# Nanobody mutations at a helix-and-strand site on Rpo11

The site on the archaeal RNA polymerase subunit Rpo11 posed a mixed chemical problem. Its helical part presented aromatic and aliphatic side chains among polar ones, while the neighboring strand carried both acidic and basic residues along with exposed backbone groups. A binder covering such a surface has to bury the nonpolar parts while replacing the hydrogen bonds that the polar parts would otherwise make with water.

Target sequence: MRPMEFKLVEKKKDMLKLEIADPDDTLIYPLIHELLQDKNVVEARYVTGHPQLDKPVLEIEVKEGKPQAALKKAAKSLSNQFLEARQLIEKQLG

Starting nanobody (VHH) sequence: EVQLVESGGGLVQPGGSLRLSCAASGFPFQYFAMSWVRQAPGKGLEWIGRIDQFGKTNYNPSLESLVTISRDNSKNTLYLQMNSLRAEDTATYYCARDKVVSRRPYIWDLDYWGQGTTVTVSS

Modelled complex:
Amino acid sequence: MRPMEFKLVEKKKDMLKLEIADPDDTLIYPLIHELLQDKNVVEARYVTGHPQLDKPVLEIEVKEGKPQAALKKAAKSLSNQFLEARQLIEKQLG
Amino acid sequence: EVQLVESGGGLVQPGGSLRLSCAASGFPFQYFAMSWVRQAPGKGLEWIGRIDQFGKTNYNPSLESLVTISRDNSKNTLYLQMNSLRAEDTATYYCARDKVVSRRPYIWDLDYWGQGTTVTVSS
Repeated sequence: MRPMEFKLVEKKKDMLKLEIADPDDTLIYPLIHELLQDKNVVEARYVTGHPQLDKPVLEIEVKEGKPQAALKKAAKSLSNQFLEARQLIEKQLG
Repeated sequence: EVQLVESGGGLVQPGGSLRLSCAASGFPFQYFAMSWVRQAPGKGLEWIGRIDQFGKTNYNPSLESLVTISRDNSKNTLYLQMNSLRAEDTATYYCARDKVVSRRPYIWDLDYWGQGTTVTVSS
């Protein structure tokens, strides 16, 4: 299994565009879902394109600060949700 | 293998109502915006509206008073409710998946389409 890889395509003050190699749908779609719930995120746009000719692209635009910070925040939020589920399982089952 | 299967079409009298369904499989439906599009006989495609993954809808302004789009993520199903139907609403109705996961509606980015269900409005 190859890890998902983020490659910088374009970086602006308030916008980040990343090409994604070996996307993992079980990770990428929940991550985008977290981004779209963040009020600082003006747009989170994920385009897969042609499977043989294109690699998927994630575009993030933010109102304030750095777009990569929003991506890290979304990833941390998702991680915390799984940590909470683990703690609940351990408390209730043993 | 993404699949979209529309159902609920048929013959309906003018002034009637009809609810179309679209059963989705092969992708994580809950994370995708979905659209309804129709094509009257001999005409081009007409976008009806879109519902995003959070339940927010956007409609073609010319159809906004006639249609309601909803979704049930637990059943992987998209719905189109149509009321006060007229002969001009006779068309094949398609559901389609947005190839772009985005806050903004982009009707030109529909990547998978169902085969359609035919609605005929006639007395």

All structures and binding effects here were computed, not measured, and reflect how a structure prediction model judged each interface. Residues are numbered sequentially along each chain, without an antibody numbering scheme.

In the starting model, the binder's Pro28, Tyr31 and Phe32 in CDR1 gathered around target Tyr29, and Phe54 in CDR2 lay further along the same helix. CDR3 followed the target strand, where binder Val101 formed a main-chain hydrogen bond with the backbone of target Tyr46. Each candidate was made from and compared with the best design so far, called the reference, which at first was the starting nanobody.

1. R104W, in CDR3, was predicted to leave binding about the same. Binder Arg104 had rested against target Glu43 and formed salt bridges with Glu43 and Glu61, whereas the tryptophan only hydrogen-bonded to Glu43 through its own backbone. The charge pairs apparently contributed little, as often happens when water can solvate both partners. The reference was unchanged.

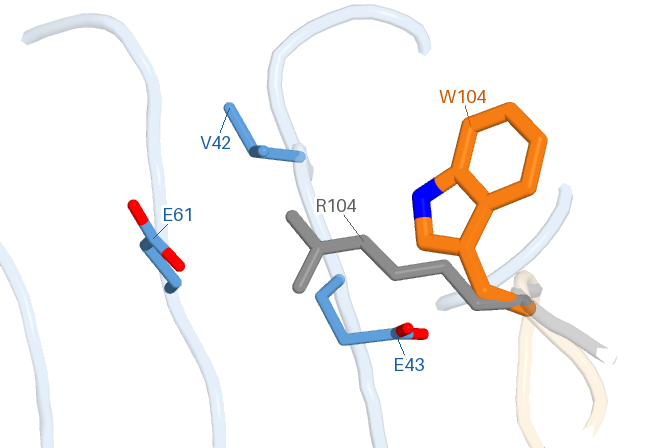
R104W near target Val42, Glu43 and Glu61, with the old side chain in gray, the new one in orange and target residues in blue. Each close-up shows one of several predicted models, with close polar atoms joined by dashes; the discussion ignores those that don't recur across predictions.

2. D109Q, also in CDR3, was computed to be neutral. Binder Asp109 had formed a salt bridge with target Arg45, and the uncharged glutamine found no lasting partner on the target. This ion pair also seemed dispensable, but removing it offered no advantage, and Asp109 was kept.

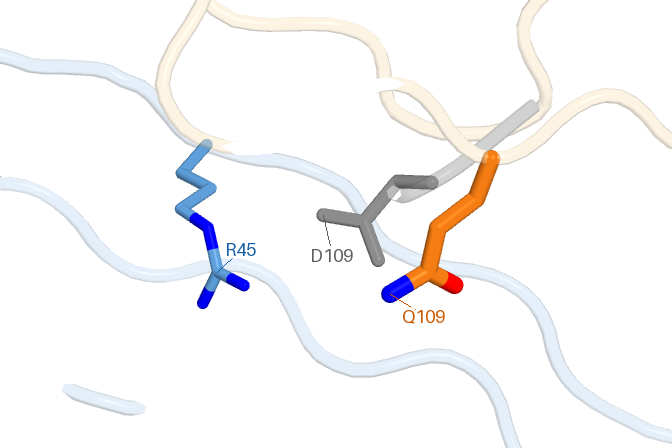
D109Q beside target Arg45.

3. F54H, in CDR2, was predicted to diminish binding. Binder Phe54 had lain against His33, Leu36 and Gln37 on the target helix, and with histidine there the nanobody could not be placed reliably. The smaller, more polar ring probably covered this patch less well, although the uncertain structure could not confirm that. The mutation was dropped.

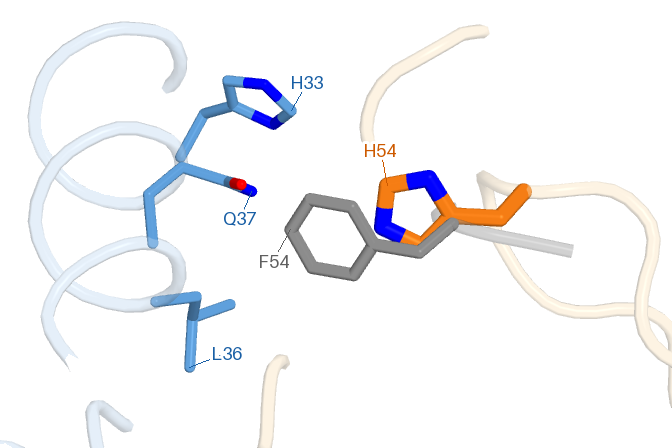
F54H with target His33, Leu36 and Gln37.

4. Q53A in CDR2, combined with K99A and V100I in CDR3, had no appreciable predicted effect. Binder Gln53 had only grazed target His33 and Leu36, and the alanine still grazed His33. Position 99 stayed at the fringe of target Tyr46, Val47 and Thr48, while Ile100 sat against target Arg45 and Val47 as the valine had. The trimmed side chains appeared peripheral and the extra carbon at position 100 seemed tolerated, though none was tested alone. The reference stood.

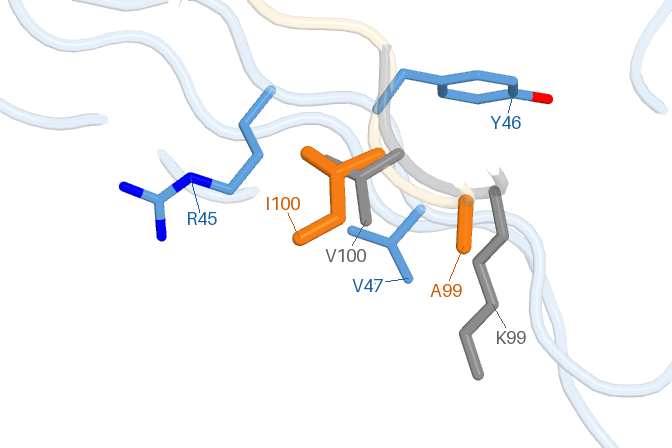
V100I and K99A near target Arg45, Tyr46 and Val47.

5. P28M, in CDR1, was predicted to boost binding. Binder Pro28 had contacted only target Tyr29, whereas methionine kept that contact and extended to Asp25 and Thr26. A longer, flexible and largely nonpolar side chain plausibly covered helical surface that the compact proline ring could not reach. This candidate became the reference.

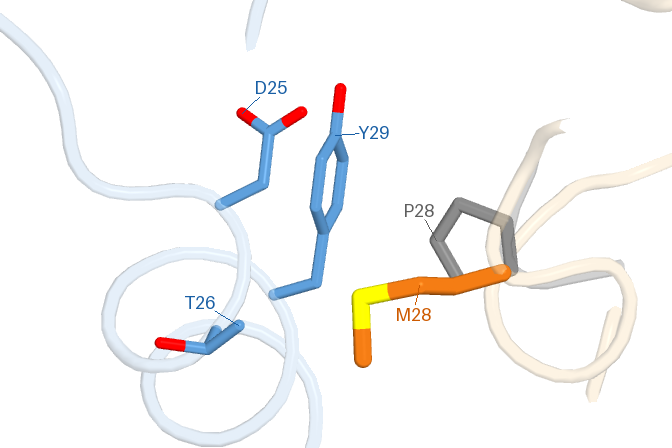
P28M with target Asp25, Thr26 and Tyr29.

6. M28P in CDR1, together with V100T and R103K in CDR3, was computed to be strongly unfavorable. In the reference, binder Met28 had covered target Asp25, Thr26 and Tyr29, and Val100 had touched target Val47. Binder Arg103 had leaned on target Leu36 and hydrogen-bonded to the backbone of Leu36, Asp38, Val41 and Val42. The candidate had no dependable binding geometry. It undid the previous gain, put a hydroxyl into a nonpolar contact and altered a hydrogen-bond donor, so the loss could not be assigned to any one mutation. All were discarded.

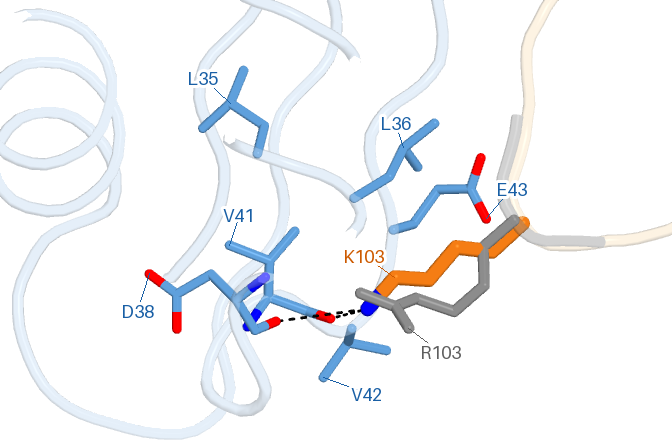
R103K among target Leu35, Leu36, Asp38, Val41, Val42 and Glu43.

7. For F54N, in CDR2, the predicted effect was strongly negative. The binder's phenyl ring had spanned target His33, Leu36 and Gln37, and with a short amide in its place the model no longer settled on a trustworthy arrangement. Taken with the milder loss for histidine, this suggested that the patch favored a large hydrophobic face, with the penalty growing as the side chain became smaller and lost its ring. Phe54 was retained.

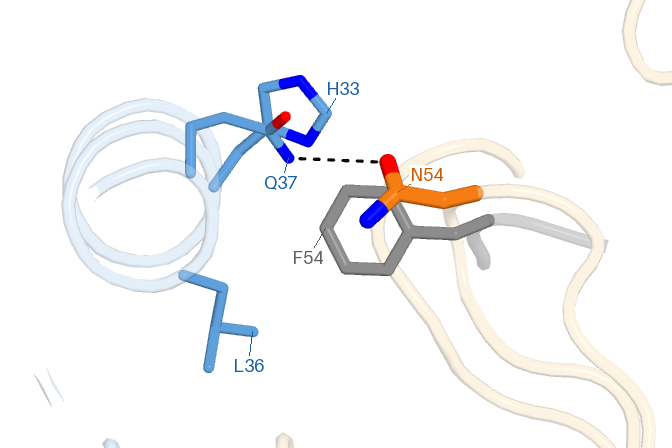
F54N with target His33, Leu36 and Gln37.

8. The candidate carrying Q30R in CDR1 with D98N and P105Y in CDR3 was predicted to bind far more tightly. None of the original residues had made a persistent contact with the target. Afterward, binder Arg30 merely brushed target His33, and Asn98 and Tyr105 still had no steady partner, so direct contacts did not explain the gain. Altered loop conformation or the more positive net charge might have contributed, but no mutation could be credited individually. All three entered the new reference.

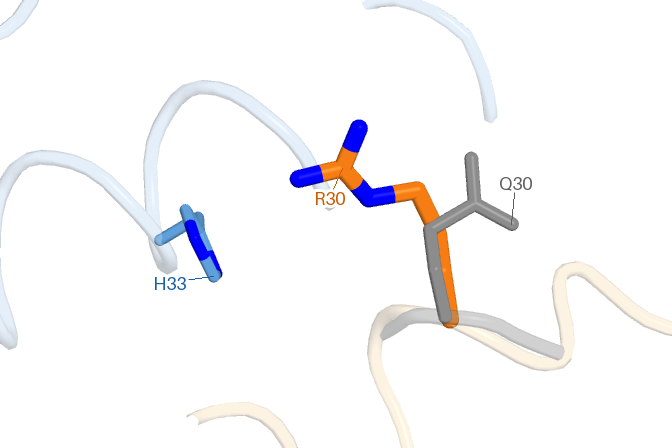
Q30R near target His33.

9. R104H, in CDR3, made essentially no difference to predicted binding. Binder Arg104 had engaged target Glu43 through a salt bridge and a hydrogen bond from its own backbone, and histidine replaced these with a hydrogen bond to the same residue. As with tryptophan earlier, the result implied that this position did not need a full positive charge. The reference kept its arginine.

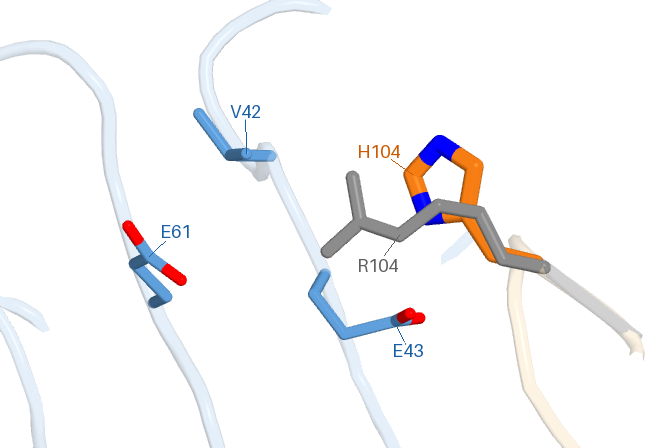
R104H near target Val42, Glu43 and Glu61.

10. R103N, in CDR3, was predicted to stabilize the complex. Binder Arg103 had lain against target Leu36 and reached the backbone of Leu36, Val41 and Val42. The shorter asparagine nestled against Leu36 and Glu43 and hydrogen-bonded to the backbone of Val42 and Ala44. Next to it, binder Ser102 gained a hydrogen bond to the backbone of target Ala44. Elsewhere, binder Met28 lost its contact with target Thr26, and the backbone of binder Arg104 lost its bond to target Glu43. An amide can both donate and accept hydrogen bonds, which suits an exposed strand, and a closer fit there probably outweighed those losses. This candidate became the reference.

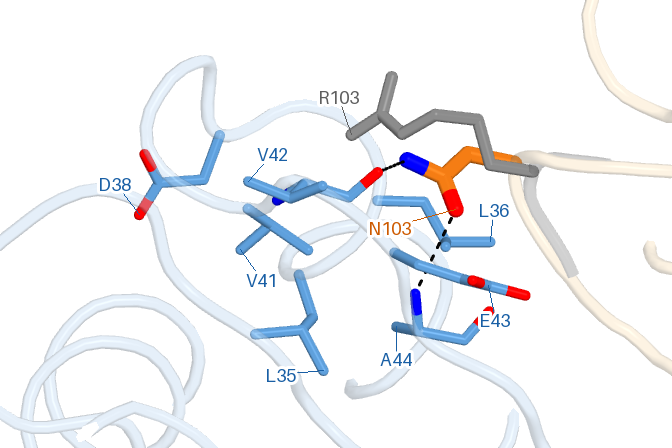
R103N among target Leu35, Leu36, Asp38, Val41, Val42, Glu43 and Ala44.

11. Y31H, in CDR1, was predicted to diminish binding sharply. Binder Tyr31 had stretched across target Tyr29, Pro30 and His33, while histidine kept only the contact with Tyr29. The larger ring seemed necessary to bridge successive turns of the helix and to cover the nonpolar surface of the proline. Tyr31 stayed in place.

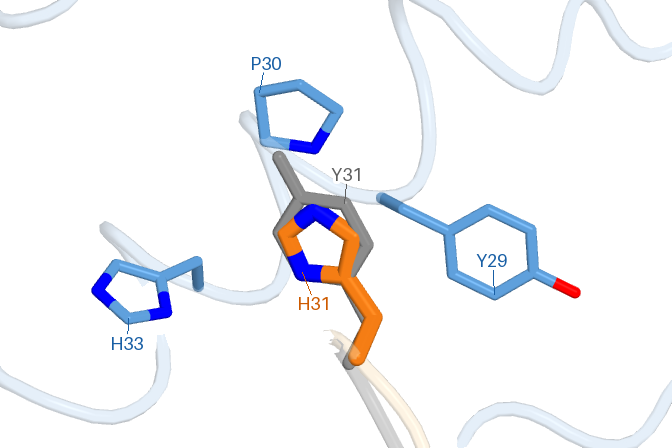
Y31H with target Tyr29, Pro30 and His33.

12. S102Y, in CDR3, was computed to be highly unfavorable. Binder Ser102 had hydrogen-bonded to the backbone of target Ala44 while tucked against Arg45, and the tyrosine candidate could not be positioned with confidence. Tyrosine also has a hydroxyl, but carries it at the far end of a bulky ring, which probably could neither reproduce that bond nor fit so close to the strand. The mutation was not carried forward.

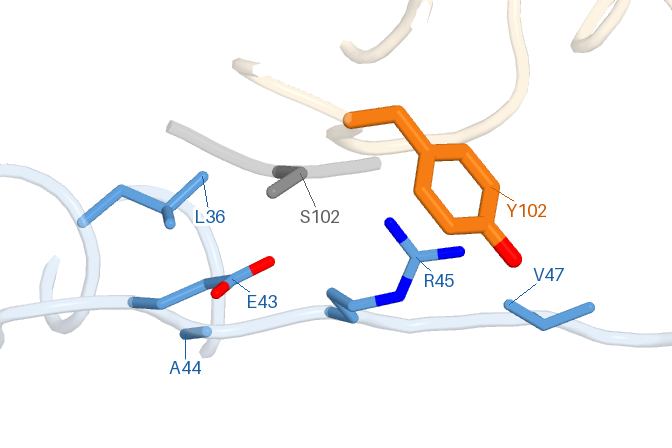
S102Y, laid onto the reference's pose, with target Leu36, Glu43, Ala44, Arg45 and Val47.

13. S102D, at the same position, was predicted to destabilize the complex severely. The serine's contacts with target Ala44 and Arg45 gave way to an uncertain binding mode, even though the nearby arginine might have seemed a natural partner for an acid. Aspartate is much smaller than tyrosine, so bulk alone was unlikely to account for both results. A carboxylate cannot donate a hydrogen bond, is costly to bury and might have been repelled by target Glu43. The reference kept Ser102.

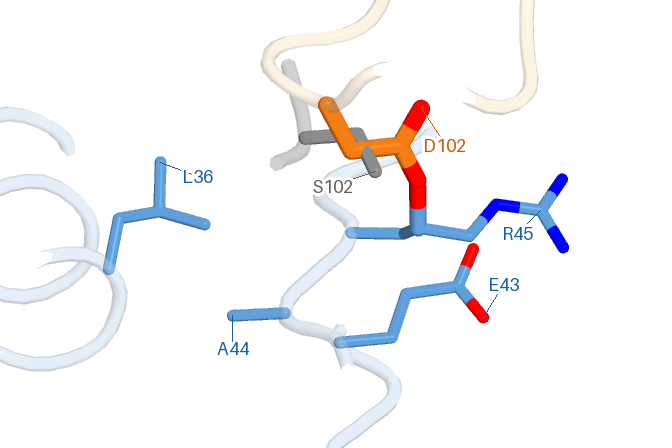
S102D with target Leu36, Glu43, Ala44 and Arg45.

14. With V101M, in CDR3, the nanobody was predicted to bind more weakly. Binder Val101 had touched target Tyr29 and paired with the backbone of Tyr46. Methionine preserved both interactions and added side-chain contacts with target Ile32 and Tyr46, while binder Phe32 and the backbone of Lys99 newly engaged target Thr48. These added contacts did not explain the loss. One possibility was that the branched valine held the extended backbone better, whereas the flexible methionine cost more to immobilize. Val101 was retained.

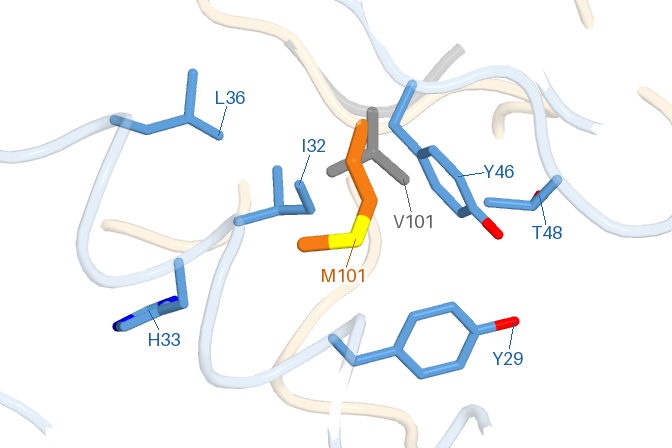
V101M among target Tyr29, Ile32, His33, Leu36, Tyr46 and Thr48.

15. The predicted effect of Y106H, in CDR3, was negligible. In the reference, binder Tyr106 had only skimmed target Arg45, and histidine made no consistent contact. Binder Met28 regained target Thr26, while binder Asn103 no longer rested on target Glu43. Position 106 appeared to lie at the margin of the interface, in contrast to position 31, where the same substitution had carried a large computed cost. The reference was unchanged.

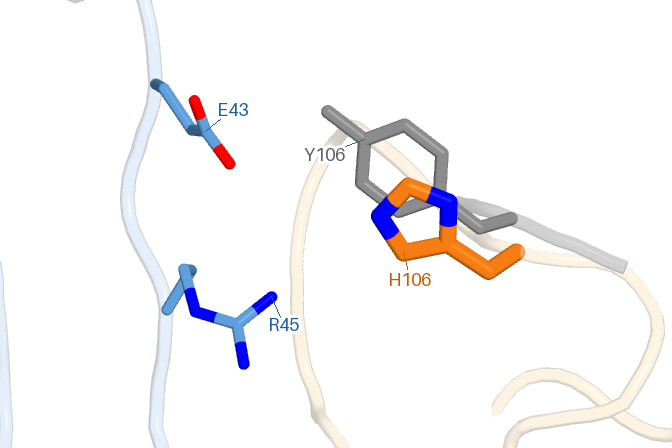
Y106H near target Glu43 and Arg45.

16. F54W in CDR2, combined with S102K and N103Y in CDR3, was computed to be strongly unfavorable. Binder Trp54 kept the phenylalanine's contacts with target His33, Leu36 and Gln37 and added a hydrogen bond to His33, but CDR3 rearranged. Binder Lys102 reached the backbone of target Leu36, Asp38 and Val41, much as Arg103 once had. Binder Tyr103 lay against target Val42 without the asparagine's bonds to the Val42 and Ala44 backbone. Binder Val100 lost target Arg45 and Val47, Val101 moved from target Tyr29 to Arg45, and binder Lys99 came close to that same positively charged arginine. The pattern suggested that the loop had slipped along the strand, although no single mutation could be blamed. The candidate was set aside.

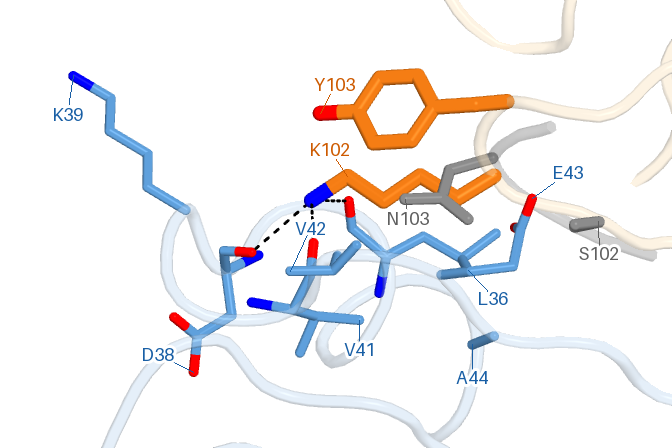
S102K and N103Y with target Leu36, Asp38, Lys39, Val41, Val42, Glu43 and Ala44.

The best design overall was candidate 10, which carried P28M, Q30R, D98N, R103N and P105Y. It was predicted to bind far more tightly than the starting nanobody, and its interface was modelled with confidence.

Final sequence: EVQLVESGGGLVQPGGSLRLSCAASGFMFRYFAMSWVRQAPGKGLEWIGRIDQFGKTNYNPSLESLVTISRDNSKNTLYLQMNSLRAEDTATYYCARNKVVSNRYYIWDLDYWGQGTTVTVSS

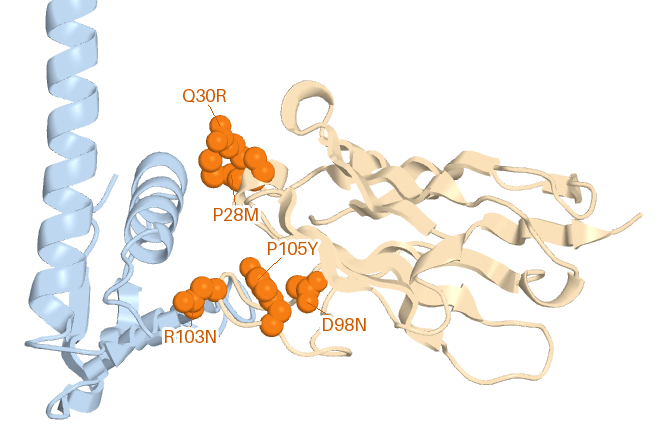
The whole final complex, with the target in pale blue, the binder in pale orange and the side chains that differ from the start as orange spheres.

On the target helix, the predictions favored broad aromatic coverage: binder Tyr31 across target Tyr29, Pro30 and His33, and binder Phe54 across His33, Leu36 and Gln37. Binder Phe32 also contacted target Tyr29 but was never varied. Methionine was preferred to proline at binder position 28, although only its contact with target Asp25 persisted in the final model.

Along the target strand, the predictions favored compact CDR3 residues and hydrogen bonds to the backbone. These were a branched aliphatic residue at position 100 against target Arg45 and Val47, valine at 101 paired with target Tyr46, serine at 102 bonded to target Ala44, and asparagine at 103 bonded to target Val42 and Ala44. The combination of Q30R, D98N and P105Y was also strongly favored, for reasons the contacts did not reveal. The salt bridges from binder positions 104 and 109, and the tyrosine at 106, mattered little to predicted binding. The changes to avoid, by these computations, were smaller polar side chains at 31 or 54, a bulky or acidic residue at 102, and methionine at 101 despite its additional contacts.